User: What is the target, and where does the binder sit?

Advisor: The target is a DUF4291 domain-containing protein from Paenibacillus. The binder, a nanobody, is modelled against a site of helices, strands and loops, rich in lysine, arginine and aromatic side chains.

User: Here is the target: MKRVPTYKGFYAKYTDRYVTVYQAFNHLIADEIMDKKTFGPSFKLDRMTWIKPSFLWMMHRSGWGSKNDQERILSIDLSREGFDYILSKAVLTKYKPKIHGSSAEWKAMLSESDVVCQWDPDRDIYGNKLDRRAIQLGLRGEAVQKYVNDWIHTINDITDMVHDCKRQISHGSFNSDLLPVEREYHTN

And the starting nanobody: QVQLVESGGGMVQPGGSLRLSCAASGFDFDDYYMSWVRRAPGKGPEWVSTISYSGVLISYADSVKGRFTISRDNAKNTLYLQMNSLKPEDTALYYCTADPEDSSNYESLGPDYWGQGTQVTVSS

Structure prediction before any mutation:
Amino acid sequence: MKRVPTYKGFYAKYTDRYVTVYQAFNHLIADEIMDKKTFGPSFKLDRMTWIKPSFLWMMHRSGWGSKNDQERILSIDLSREGFDYILSKAVLTKYKPKIHGSSAEWKAMLSESDVVCQWDPDRDIYGNKLDRRAIQLGLRGEAVQKYVNDWIHTINDITDMVHDCKRQISHGSFNSDLLPVEREYHTN
Amino acid sequence: QVQLVESGGGMVQPGGSLRLSCAASGFDFDDYYMSWVRRAPGKGPEWVSTISYSGVLISYADSVKGRFTISRDNAKNTLYLQMNSLKPEDTALYYCTADPEDSSNYESLGPDYWGQGTQVTVSS
């Protein structure tokens, strides 16, 4: 398979050891996660799950936690090694002839991969498209198992912070210090 | 105006088959994951199946694996669900849904767009 285009970068909150990603869940799944400090029985390990490094993209997709079944926003710190492994295995969910060459080879790679990715314009606090990109990473199969069991370091429920941000934005009093500090992501 | 219109429901005996269709309009069909979600009497929504943009990635709930087949025709903007070996437990209102991502991993999914539903009743 040809590489993902190298000119597409994304922003994330990260250190040398950890990368922060976001997921939105319904109350049932989120309550189980926060009670057990890991994924509980309502989360289906045999289904694809998506992680997102961009906070504002997650806000755009979840409607700042207002959409049904996306009412809870979790911040999840992954090991840097686990996140970089995910990136190294990701296959684009759409065929791009300049990247993939053969459609048949791309289909085979995609159907066999435990990690898929999608690119979208990143968003500002008002939901407007930015020039920079956001990556969405879909995990399934063995990748979900490793994510849940090996790569997660810390899980925080940030739903209250998300609601505070939205209220401030609506009132024109937004304190940008509430946003995670994101920078262009570079693999080690 | 986004519209998702399901059809093909009806009454059928156990062991029978039905084919559901969902006609989509008002958005770029090729840019959406399509799913079937069902709601049985007295129950909340249950995810049934999801199909990616090109049809390469397909997933099913355990309760329907081997019996149901999802497909899509991007030239006709239509989603299908072939349901074979139907059981009384499959009785439900079946919704067509669209979302830019795979939303299969949550029992109460929040896809961007929902159809009105088509009734499937399996009884002797």
């Amino acid at each position: 398979m040809k590489r993902v285009p190298t000119y597409k970068g994304f922003y994330a909150k990260y250190t040398d050891r950890y990368v922060t990603v976001y997921q939105a869940f319904n109350h049932l799944i989120a309550d189980e996660i926060m009670d057990k400090k890991t994924f509980g029985p309502s989360f289906k390990l045999d289904r694809m799950t998506w992680i997102k490094p961009s906070f504002l993209w997650m806000m755009h997709r979840s409607g700042w936690g207002s959409k049904n079944d996306q009412e809870r926003i979790l911040s999840i710190d992954l090991s840097r090694e686990g996140f970089d492994y995910i990136l190294s295995k990701a296959v684009l969910t759409k065929y791009k002839p300049k990247i993939h060459g053969s459609s048949a080879e791309w289909k085979a790679m995609l159907s066999e991969s435990d990690v898929v990715c999608q690119w979208d314009p990143d968003r500002d606090i008002y939901g407007n498209k930015l020039d920079r990109r956001a990556i969405q990473l879909g995990l399934r199969g063995e990748a979900v198992q490793k994510y849940v069991n090996d790569w997660i370091h810390t899980i925080n429920d940030i739903t209250d912070m998300v609601h505070d941000c939205k209220r401030q934005i609506s009132h024109g009093s937004f304190n940008s210090d509430l946003l995670p500090v994101e920078r262009e992501y570079h693999t080690n | 105006q986004v519209q998702l219109v399901e059809s093909g429901g009806g009454m059928v005996q156990p062991g029978g088959s039905l084919r559901l269709s969902c006609a989509a309009s008002g958005f770029d069909f090729d840019d959406y994951y399509m799913s079937w979600v069902r709601r049985a009497p007295g129950k909340g929504p249950e995810w049934v199946s999801t199909i990616s943009y090109s049809g390469v990635l397909i997933s099913y709930a355990d309760s329907v694996k081997g019996r149901f087949t999802i497909s899509r025709d991007n030239a006709k903007n239509t989603l299908y669900l072939q349901m074979n070996s139907l059981k009384p437990e499959d009785t439900a209102l079946y919704y067509c849904t669209a979302d830019p991502e795979d939303s299969s991993n949550y029992e109460s999914l929040g896809p961007d767009y929902w159809g009105q539903g088509t009734q499937v009743t399996v009884s002797s």

How are mutants compared?

Advisor: Each is compared with the parent sequence, the best design so far. The structures, and every rise, fall or tie in binding, are computed rather than measured. Mutations are always in the nanobody, and numbering runs sequentially along each chain.

User: Judge the Glu101→Asp mutant: does binding drop?

Advisor: Yes, predicted binding drops. In CDR3, Glu101 lies against the target's Trp50 and forms salt bridges with its Lys52 and Arg61. The mutant cannot be placed reliably. Aspartate keeps the charge but is a methylene shorter, so reach probably matters.

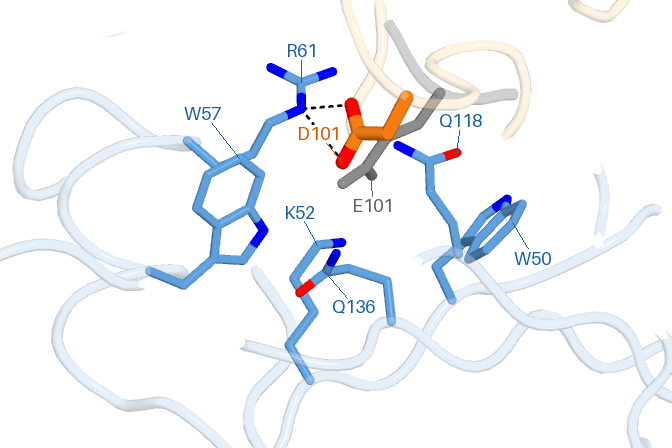
Glu101→Asp, with the old side chain gray, the new one orange, and target residues including Trp50, Lys52 and Arg61 blue. Dashes in these pictures mark polar contacts in a single prediction; the discussion ignores those that don't recur across predictions.

User: What's Ser108→Tyr likely to do?

Advisor: Likely diminish binding, the prediction says. Ser108 in CDR3 only grazes the target's Asp69, and with tyrosine no dependable binding position emerges. There may be too little room for a ring.

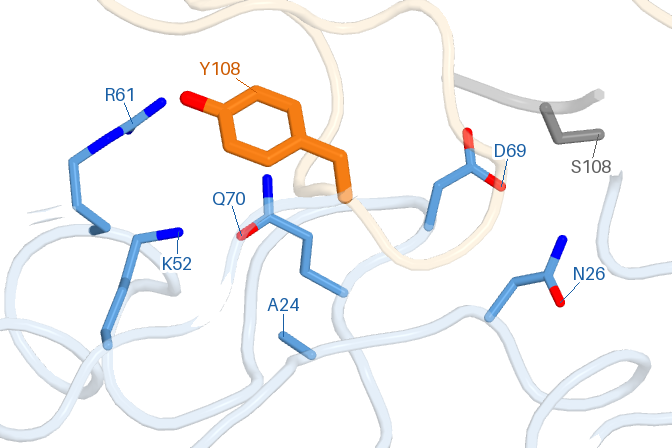
Ser108→Tyr laid onto the parent's pose, near target Asp69 and Gln70.

User: If the parent sequence acquires Asp30→Gln and Asn105→Asp, which way does binding move?

Advisor: Downward, as modelled. Asp30 in CDR1 just brushes target Lys94, while Asn105 in CDR3 nestles against target Phe43, Lys44 and Arg47, hydrogen-bonding to the Lys44 backbone. The mutant's placement is uncertain. Losing the amide donor at 105 could explain this, but neither mutation is tested alone.

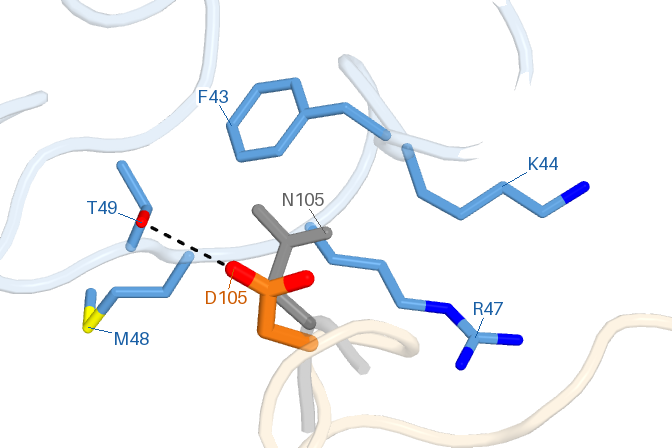
Asn105→Asp beside target Phe43, Lys44 and Arg47.

User: Does Leu57→Ser with Asp102→Val improve binding?

Advisor: No, it is predicted to make binding worse. Leu57 in CDR2 meets target Leu110. Asp102 in CDR3 rests on target Met48 and Trp50, its backbone hydrogen-bonding to the latter. The mutant has no convincing fit. Serine gives up hydrophobic surface and branched valine may strain the loop, so either could be responsible.

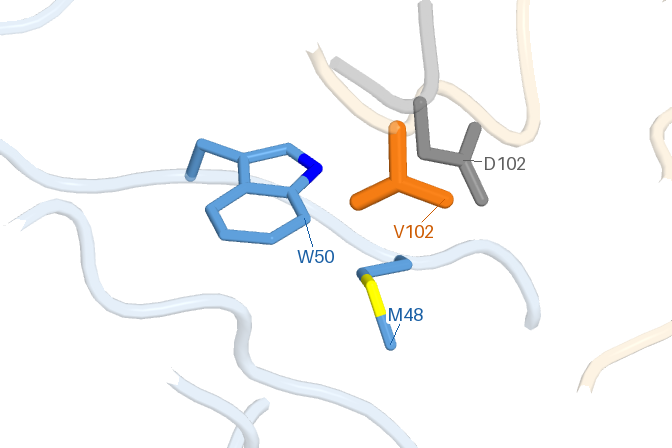
Asp102→Val laid onto the parent's pose, with target Met48 and Trp50.

User: Suppose I introduce Val56→Asp and Asn105→Thr. What happens?

Advisor: Computed binding decreases, so the starting design remains the parent. Val56 in CDR2 sits against a target helix, at Trp106, Lys107, Leu110 and Ser111. A carboxylate may be costly to bury there, and threonine may miss the hydrogen bond Asn105 makes. With paired mutations and no trustworthy pose, the cause stays open.

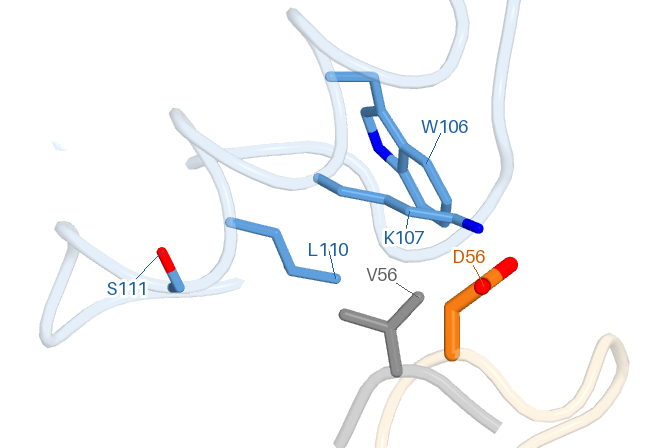
Val56→Asp against target Trp106, Lys107, Leu110 and Ser111.

User: Judge Asn105→Gln: does binding drop?

Advisor: No, predicted binding climbs sharply, and this mutant becomes the parent sequence. Gln105 still touches target Phe43 and Lys44 and bonds to the Lys44 backbone, but leaves Arg47. Nearby, nanobody Tyr106 gains a hydrogen bond to the target's Ala24 backbone and contact with its Asp69, while nanobody Leu109 reaches target Asn68. The longer amide seems to keep its anchor while letting CDR3 settle better.

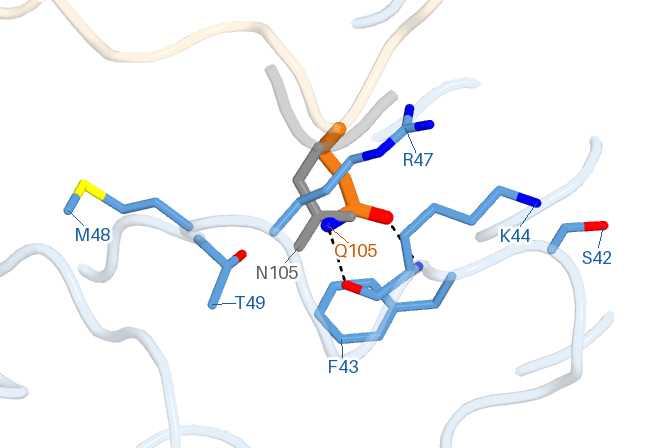
Asn105→Gln beside target Phe43, Lys44 and Arg47.

User: What's Ser108→Gly likely to do?

Advisor: It is expected to enhance binding, and it is carried forward. In the current parent, Ser108 hydrogen-bonds to target Asp69, which glycine hardly touches, so contacts don't explain the gain. Perhaps this part of the loop prefers a small, flexible residue, which would also fit the tyrosine result.

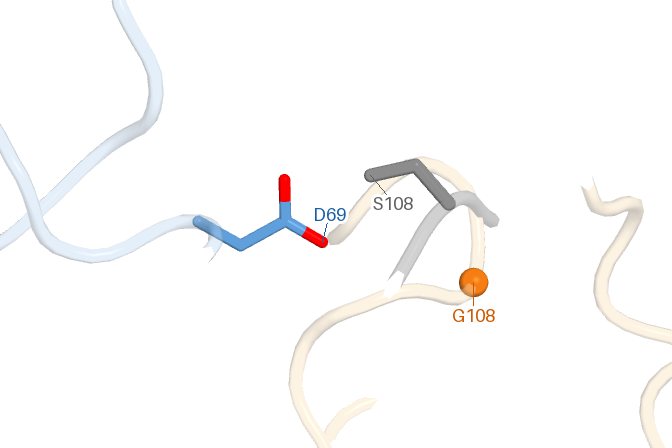
Ser108→Gly next to target Asp69.

User: If the parent acquires Tyr53→Gln, which direction does binding take?

Advisor: Upward, by prediction, so Gln53 stays. Tyr53 in CDR2 leans on target Thr93, Lys94 and Gln118, hydrogen-bonding to Gln118. Glutamine gives up that packing, keeps the bond and adds one to Thr93. Nanobody Glu101 also settles against target Arg61. A flexible amide may suit this polar patch better than a ring.

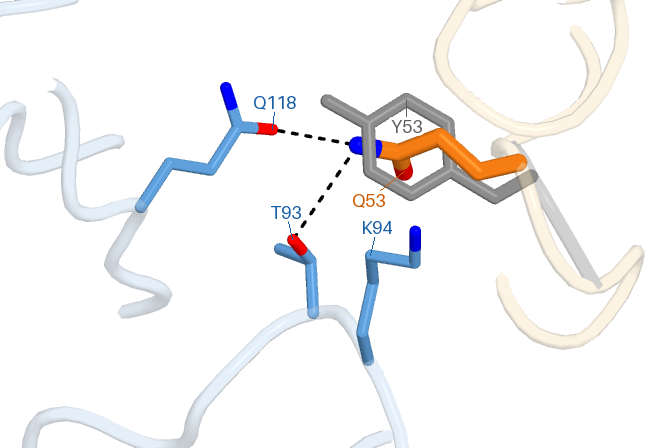
Tyr53→Gln among target Thr93, Lys94 and Gln118.

User: Does Tyr106→Phe improve binding?

Advisor: No, it's modelled as roughly neutral, and the parent keeps tyrosine. Removing the hydroxyl costs this CDR3 residue its bond to the target's Ala24 backbone. The ring stays against target Phe25 and Asp69 and picks up Ile29, which may compensate.

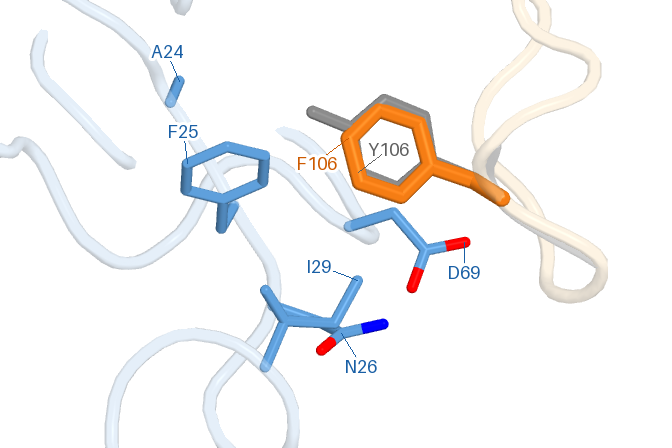
Tyr106→Phe near target Ala24, Phe25, Ile29 and Asp69.

User: Say I introduce Glu107→Gly. What happens to binding?

Advisor: Predicted binding stays put, as does the parent. Glycine removes a CDR3 salt bridge and packing with target Arg47, while other contacts come and go elsewhere. That charge pair apparently contributes little overall, perhaps because water competes for both partners.

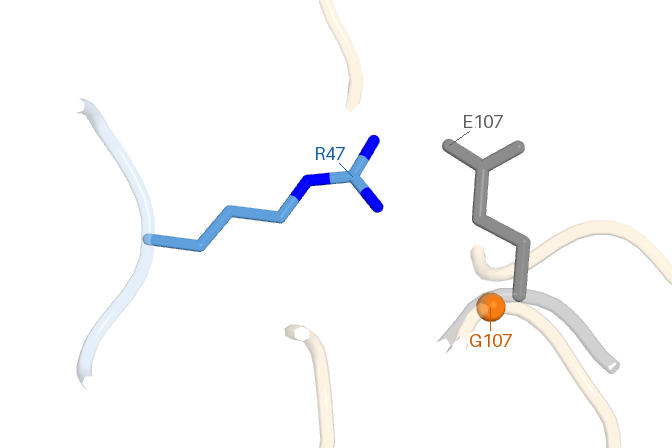
Glu107→Gly beside target Arg47.

User: Judge the Leu109→Ser mutant: does binding drop?

Advisor: No, computed binding holds steady, and leucine is retained. Leu109 in CDR3 lies against target Asn68, its backbone bonding to target Asp69. Serine loses the packing but still hydrogen-bonds to Asp69, so hydrophobic bulk seems optional beside this polar loop.

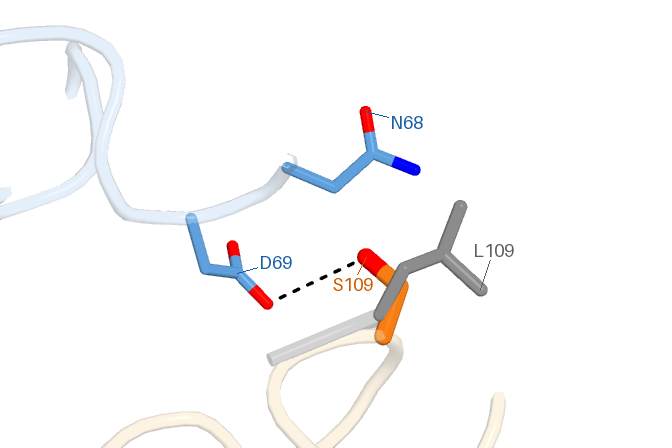
Leu109→Ser with target Asn68 and Asp69.

User: What are Tyr33→Trp and Ser54→Glu likely to do together?

Advisor: They are predicted to enhance binding, and both enter the parent sequence. In CDR1, Trp33 preserves tyrosine's contact with target Trp50 and hydrogen bond to Gln118, and its larger ring also covers target Met48. In CDR2, Glu54 keeps serine's contact with target Trp106, adding packing against the target's Lys94 and a bond to its Tyr95 backbone.

Nanobody Asp30 and Gln53 also engage target Lys94, though nanobody Val56 leaves target Ser111. Both larger side chains plausibly fill out the interface, but their contributions can't be separated.

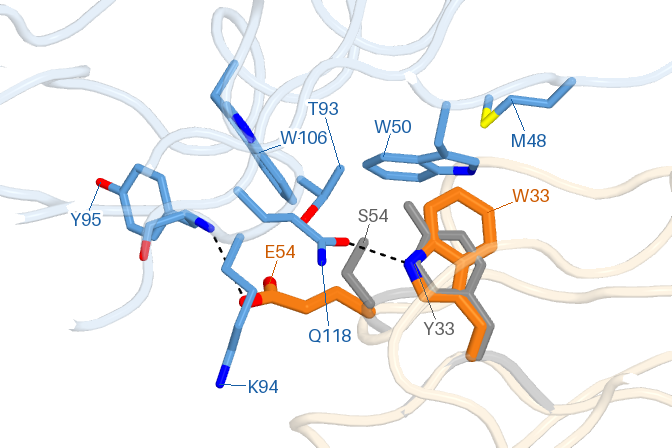
Tyr33→Trp and Ser54→Glu, with target Met48, Trp50, Lys94, Tyr95, Trp106 and Gln118.

User: If the parent gains Pro100→Val, where does binding move?

Advisor: Probably nowhere; the prediction is flat and proline stays. Either residue at this CDR3 position rests against target Arg61 and bonds through its backbone to target Gln118. Nanobody Asp102 loses its backbone bond to target Trp50 without evident cost. Proline's rigidity appears dispensable.

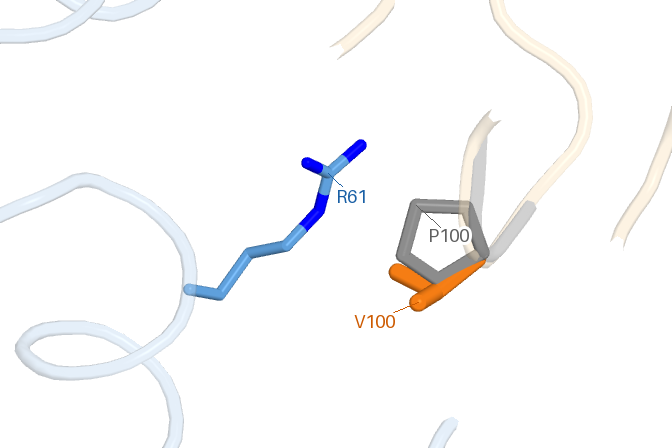
Pro100→Val against target Arg61.

User: Does Leu57→Phe improve binding?

Advisor: No, modelled binding worsens, so leucine remains. Leucine contacts target Leu110, and phenylalanine extends to the target's Ser111, Val116 and Arg140 as well. Neighbouring nanobody Val56 trades target Lys107 for Ser111. The contacts don't readily explain the loss, though the ring may crowd CDR2.

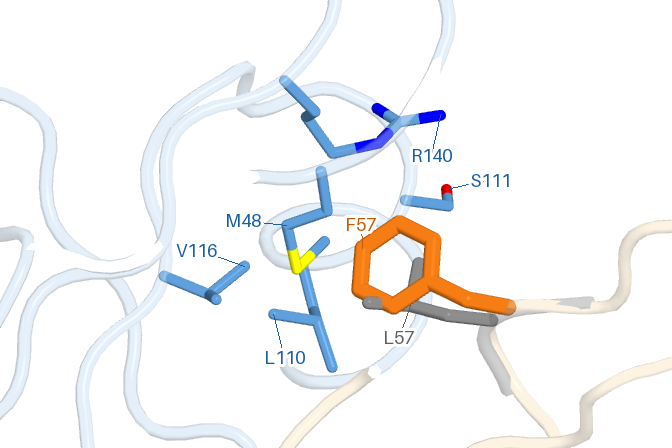
Leu57→Phe among target Leu110, Ser111, Val116 and Arg140.

User: Suppose I introduce Glu107→Tyr. What happens?

Advisor: Binding is expected to stay level, and the parent is unchanged. Tyrosine exchanges the salt bridge with target Arg47 for a hydrogen bond to the target's Ser42 backbone. Nanobody Tyr106 loses target Ala24 and Phe25 but gains Gln70. As with glycine, the charge at 107 looks replaceable.

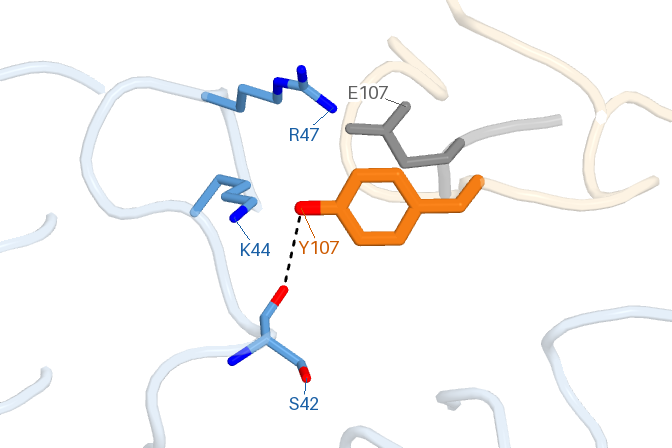
Glu107→Tyr near target Ser42, Lys44 and Arg47.

User: Judge Glu54→Leu with Asp102→Phe: does binding drop?

Advisor: Yes, it drops in the prediction, and neither is kept. Leu54 still meets target Trp106 but loses the target's Lys94 and the bond to its Tyr95 backbone. Phe102 merely skims target Trp50, giving up the backbone bond there and contact with target Met48. Either set of losses could account for the result.

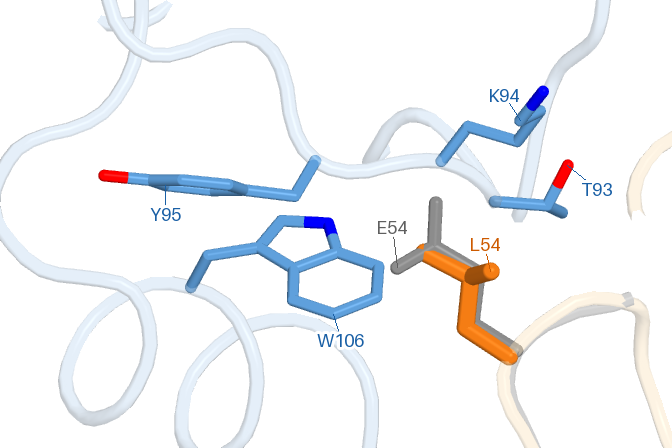
Glu54→Leu beside target Lys94, Tyr95 and Trp106.

User: Which design comes out best overall?

Advisor: The one carrying Tyr33→Trp, Tyr53→Gln, Ser54→Glu, Asn105→Gln and Ser108→Gly. It is predicted to bind far better than the start, with a confidently modelled interface.

Its sequence is: QVQLVESGGGMVQPGGSLRLSCAASGFDFDDYWMSWVRRAPGKGPEWVSTISQEGVLISYADSVKGRFTISRDNAKNTLYLQMNSLKPEDTALYYCTADPEDSSQYEGLGPDYWGQGTQVTVSS

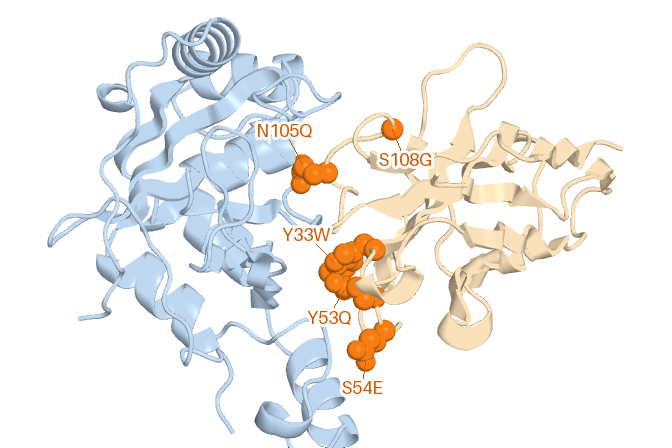
The final complex, target pale blue and nanobody pale orange, with side chains that differ from the start as orange spheres.

User: So what does this target want from a binder?

Advisor: The predictions favor an acidic CDR3 core, with nanobody Asp99, Glu101 and Asp112 facing the target's Lys52, Arg61 and Lys67, although only Glu101 is probed directly. They favor glutamine at 105, reaching the target's Lys44 backbone, and glycine at 108.

In CDR1 and CDR2, they favor Gln53 bonding to target Thr93 and Gln118, Trp33 and Glu54 as a pair, and modest aliphatic residues at 56 and 57 against the target helix. Nanobody positions 100, 106, 107 and 109 tolerate the replacements tried.

They argue against shortening Glu101 or placing a ring at 57 or 108. On weaker evidence from paired mutations, they also discourage aspartate at 56, serine at 57, hydrophobic residues at 54 or 102, and losing the amide at 105.